User: How does this starting minibinder sit on its target, a response regulator from Balneolaceae?

Target: MNVLIIEDDKVLALLLSKMVERLDYHVLGTYAKGSDAIDKAQELTPDLVLMDIMLEDDIDGIEATIEFQKNNKTSKVIYITGNSDSYNRERANSTEYVDYLVKPISLDDLKKSIQKIN

Starting design: MTKKELFMMFMRLELAGMSKAEIRATLLDWKAYQGRTEKRKIRKWAKSPHGSIKELKRIIRTFGIVDEAINELLAEV

Expert: Binder helix 1 lies against the target helix bearing Leu15, Lys18 and Arg22. Helix 2 meets target Val11 and the acidic loop residues Asp8, Asp9 and Asp52, while helix 3 covers the target loops around Asn83 and Pro104. All structures and outcomes here are computed, and none is confirmed by experiment. Each round is compared with the reference, the best design so far.

User: What does Thr37→Lys + Thr62→Met do to the binder?

Expert: Thr37 rests on target Asp9, and Thr62 on target Leu12 and Lys103. The pair scores far below the reference. No reliable pose emerges, so crowding by the longer side chains is only a guess.

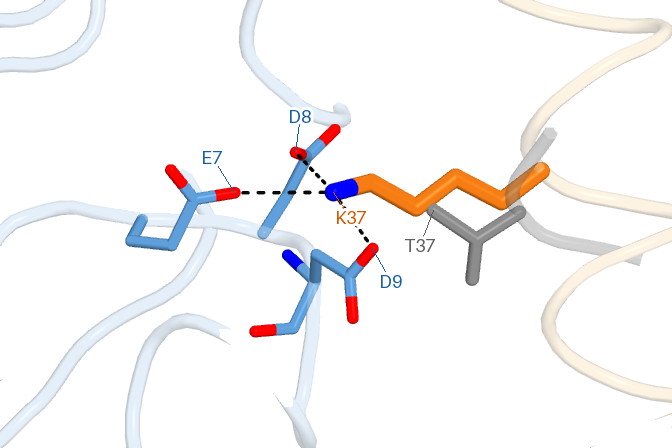
Thr37→Lys is shown near target Asp8 and Asp9, with the old side chain gray, the new one orange and target residues blue. Dashes in these pictures mark polar contacts in a single prediction; the description keeps to bonds found in a majority of the models.

User: And Phe7→Met + Val66→Phe?

Expert: Phe7 lies against target Leu15 and Met19, while Val66 grazes target Val11, Leu12 and Leu15. This variant is less likely to bind, by the model. Its placement is uncertain, and either substitution might spoil the fit on this hydrophobic patch.

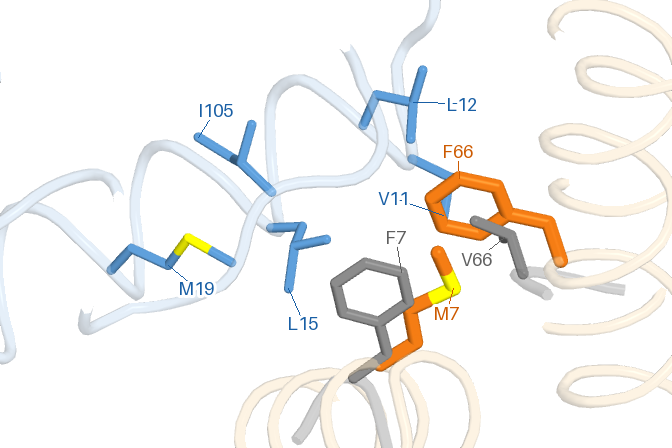
Phe7→Met and Val66→Phe appear with target Val11, Leu12, Leu15 and Met19.

User: What about Glu14→Asp + Trp30→Val?

Expert: Glu14 forms a salt bridge with target Lys18 and touches target Leu14; Trp30 covers target Val11 and Leu14. The change is predicted to be very damaging. No dependable pose results, though both shorter side chains may fall short of their partners.

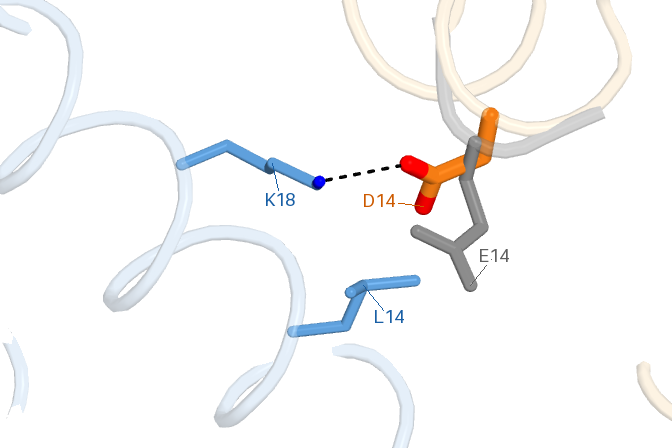
Glu14→Asp is drawn beside target Leu14 and Lys18.

User: How does Arg61→Gln + Phe63→Trp fare?

Expert: Arg61 leans on target Pro104, and Phe63 on target Asp9. Binding becomes much less likely, by the model. The binder cannot be placed reliably, leaving the cause unresolved.

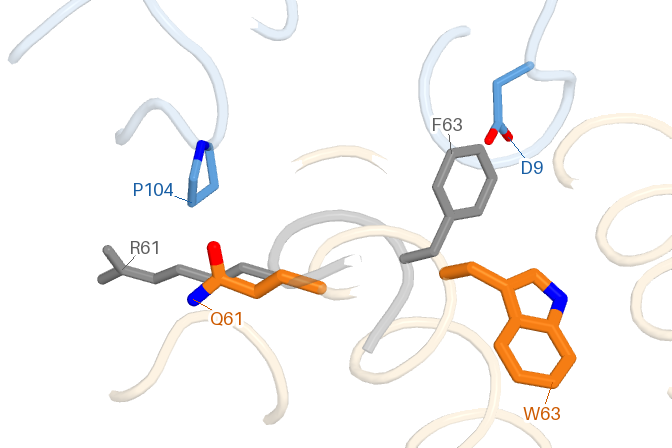
Arg61→Gln and Phe63→Trp appear with target Asp9 and Pro104.

User: What about Trp30→Tyr alone?

Expert: Trp30 spans target Val11 and Leu14. Tyrosine scores far below the reference. There is no trustworthy pose, but a smaller, more polar ring probably covers these nonpolar side chains poorly.

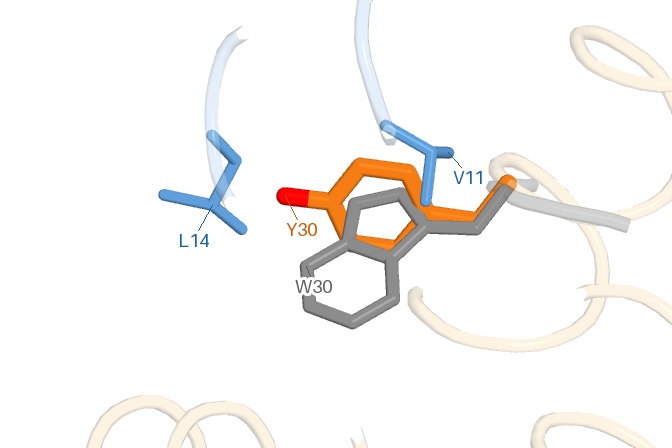
Trp30→Tyr is shown against target Val11 and Leu14.

User: And Glu55→Thr?

Expert: Glu55 touches and hydrogen-bonds to target Asn83, close to the negative charge of target Asp85. Threonine scores far above the starting design, and this variant becomes the reference. Thr55 stays against target Asn83 and hydrogen-bonds to the backbone of target Ser84. A short, neutral side chain likely relieves repulsion while still suiting this polar loop.

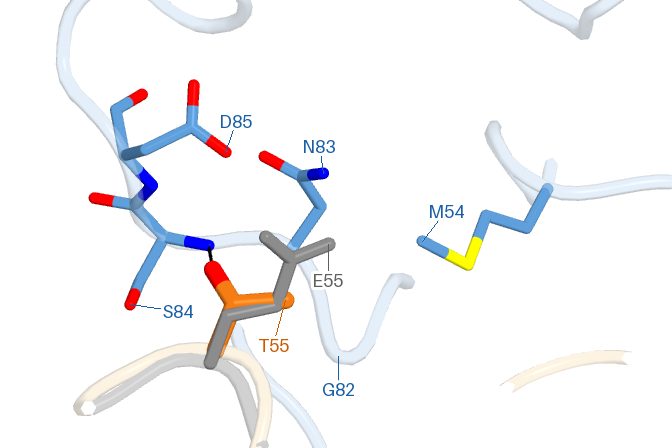
Glu55→Thr is drawn with target Asn83, Ser84 and Asp85.

User: What does Thr37→Lys do by itself?

Expert: Thr37 now sits against target Asp8 and Asp9. Lysine is predicted to be severely damaging. No reliable pose remains; despite the nearby acids, the space may be too tight for it. This substitution could account for the first round's loss, though Thr62→Met remains untested alone.

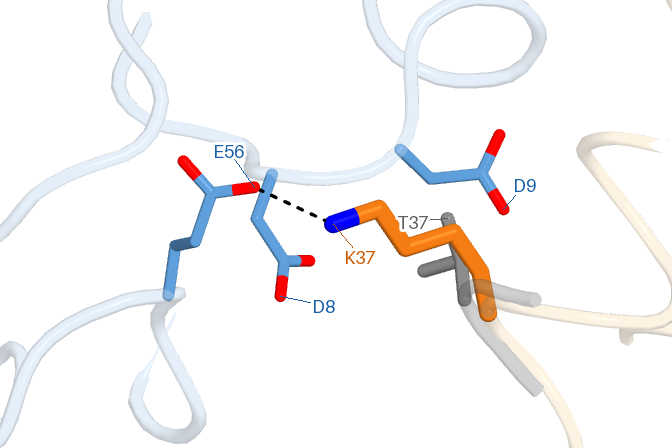
Thr37→Lys appears among target Asp8, Asp9 and Glu56.

User: How about Leu13→Glu?

Expert: Leu13 has no consistent contact with the target. The variant is more likely to bind, by the model, and is carried forward. Glu13 forms a salt bridge with target Arg22, and binder Thr55 gains a hydrogen bond to target Asp85. The benefit plausibly comes from pairing charges at a previously idle position.

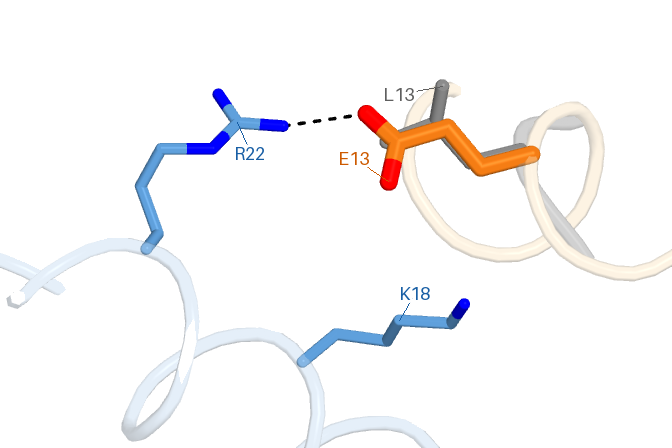
Leu13→Glu is shown near target Lys18 and Arg22.

User: And Glu14→Tyr?

Expert: Glu14 touches target Leu14 and pairs with target Lys18. Tyrosine scores below the reference. It keeps the leucine contact but loses the salt bridge, the likely cost. Contacts also shift elsewhere, with binder Arg40 losing a bridge to target Glu56.

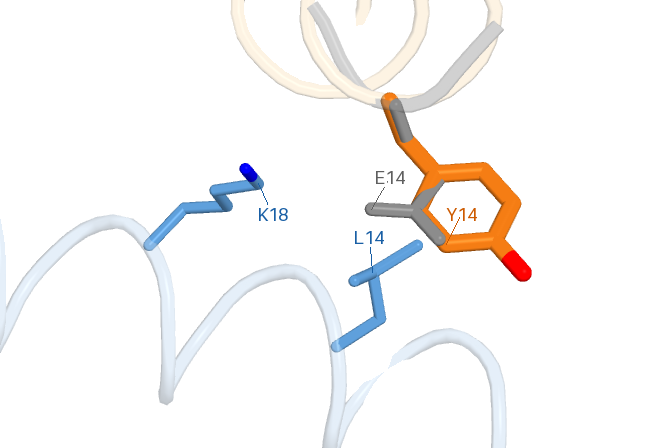
Glu14→Tyr is drawn beside target Leu14 and Lys18.

User: What happens with Glu14→Phe + Thr55→Asn?

Expert: Glu14 meets target Leu14 and Lys18, while Thr55 engages target Asn83, Ser84 and Asp85. Together the substitutions make binding far less likely, by the model. Asn55 preserves the loop hydrogen bonds, whereas Phe14 retains only the leucine contact. The missing salt bridge is again suspect, but asparagine may contribute.

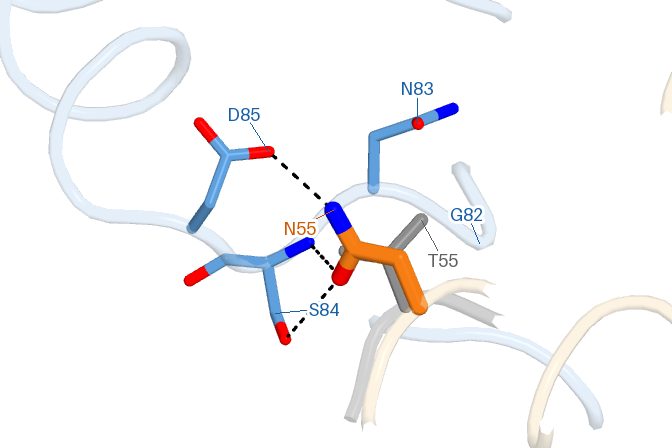
Thr55→Asn appears with target Asn83, Ser84 and Asp85.

User: What about Lys54→Leu?

Expert: Lys54 only brushes target Ser84. Leucine is predicted to be tolerated, with little change, so the reference stays. Its contact is equally faint, suggesting this position contributes little.

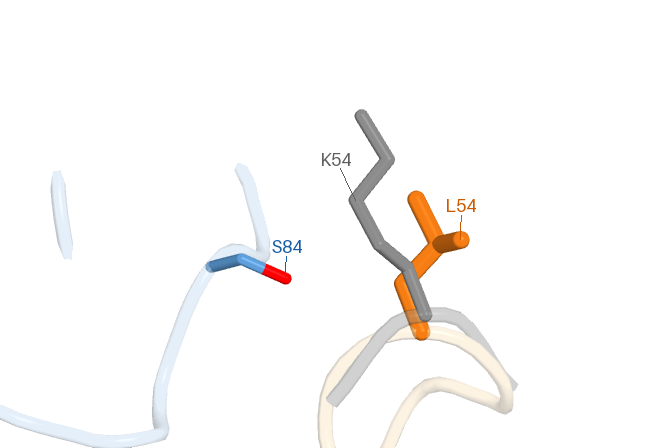
Lys54→Leu is shown near target Ser84.

User: And Glu13→Tyr + Arg40→Lys?

Expert: Glu13 pairs with target Arg22, and Arg40 with target Asp8 and Glu56. This combination scores far below the reference. Tyr13 finds no steady partner, and Lys40 hardly reaches target Glu56 despite keeping the positive charge. The lost salt bridges probably explain the drop, though each position's share is unknown.

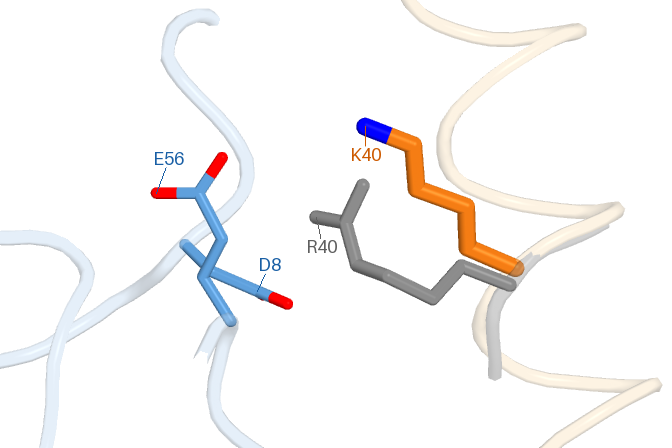
Arg40→Lys is drawn with target Asp8 and Glu56.

User: How does Gln34→Ser + Arg58→Asn fare?

Expert: Gln34 rests on target Asp9 and Val11, and Arg58 on target Gly82 and Val102. The pair is predicted to be advantageous and joins the reference. Ser34 hydrogen-bonds to target Asp9. Asn58 keeps the arginine's contacts and adds hydrogen bonds to target Ser84 and the backbone of target Gly82. Elsewhere, binder Lys44 settles against target Met54, and binder Ser52 against target Asp85. Short polar side chains seem to suit these loops, but neither substitution can be credited alone.

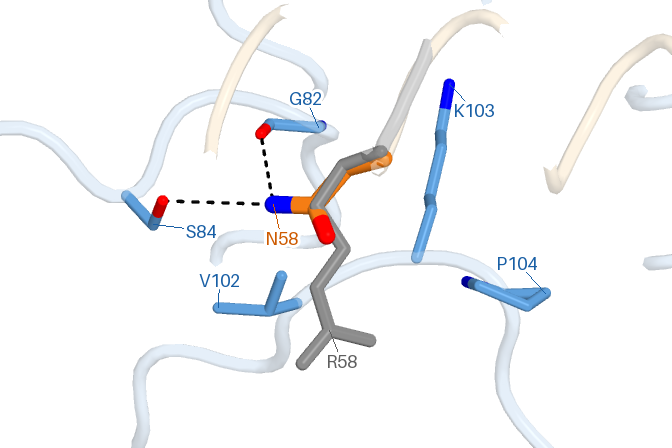
Arg58→Asn appears among target Gly82, Ser84 and Val102.

User: What does Tyr33→Phe do?

Expert: Tyr33 lies on target Asp9 and Lys10. Phenylalanine scores about level with the reference and is not adopted. Both contacts persist, although binder Lys44 slips off target Met54. The hydroxyl appears dispensable.

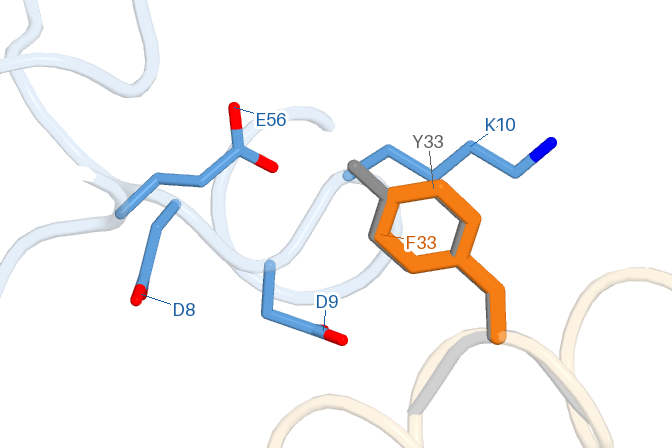
Tyr33→Phe is shown beside target Asp9 and Lys10.

User: And Tyr33→Ser?

Expert: This replaces the ring touching target Asp9 and Lys10. Binding is about as likely as before, by the model, and the reference stands. Ser33 touches only target Lys10, so the ring seems to add little.

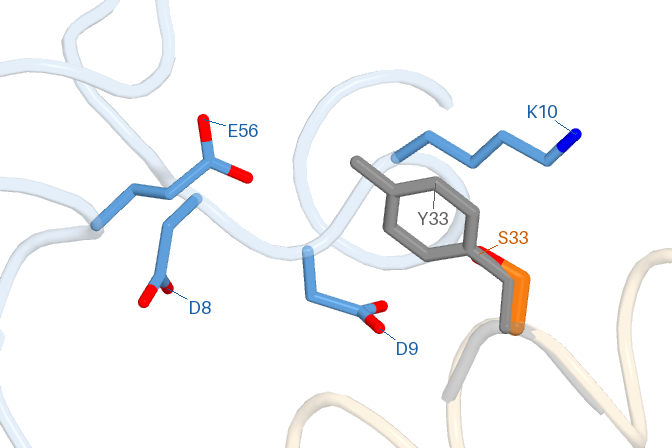
Tyr33→Ser is drawn near target Asp9 and Lys10.

User: What about Tyr33→Gly?

Expert: Glycine removes the whole side chain facing target Asp9 and Lys10. It is predicted to be tolerated, with no clear gain, so tyrosine stays. Gly33 just grazes target Asp9, and binder Asp29 loses its salt bridge to target Lys10, suggesting that these contacts matter little.

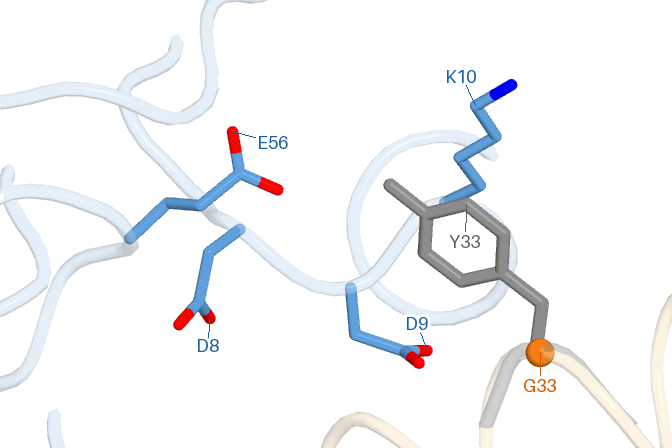
Tyr33→Gly appears with target Asp9 and Lys10.

User: Which design ranks highest overall?

Expert: The one carrying Leu13→Glu + Gln34→Ser + Glu55→Thr + Arg58→Asn. It scores far above the start, with a confidently predicted interface.

Its sequence: MTKKELFMMFMREELAGMSKAEIRATLLDWKAYSGRTEKRKIRKWAKSPHGSIKTLKNIIRTFGIVDEAINELLAEV

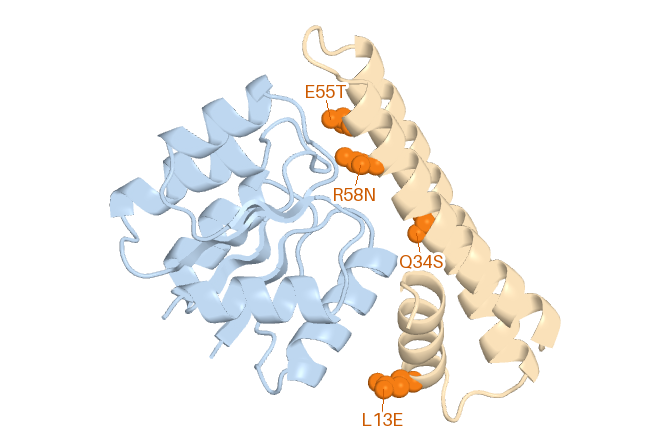
The whole final complex shows the target in pale blue and the binder in pale orange, with side chains that differ from the start as orange spheres.

User: What does this target want from a binder?

Expert: The predictions favor glutamates at binder positions 13 and 14, facing target Arg22 and Lys18. Along the target loop from Gly82 to Asp85, they favor short, neutral hydrogen-bonding side chains, most clearly binder Thr55. Binder Asn58 fits there too, but is supported only together with Ser34, which joins Thr37 in offering small polar groups to target Asp9.

Binder Trp30 covers the target's hydrophobic helix face, alongside Phe7, Phe10, Met11 and Phe63. Binder Arg40 and Lys41 supply positive charge near target Asp8. Of these residues, only Trp30 is tested alone. Binder positions 33 and 54 look permissive.

The predictions argue against glutamate at 55, lysine at 37, tyrosine at 30 and aromatic rings at 14. Matching the target's charge appears to help only where the side chain also has the room and the reach.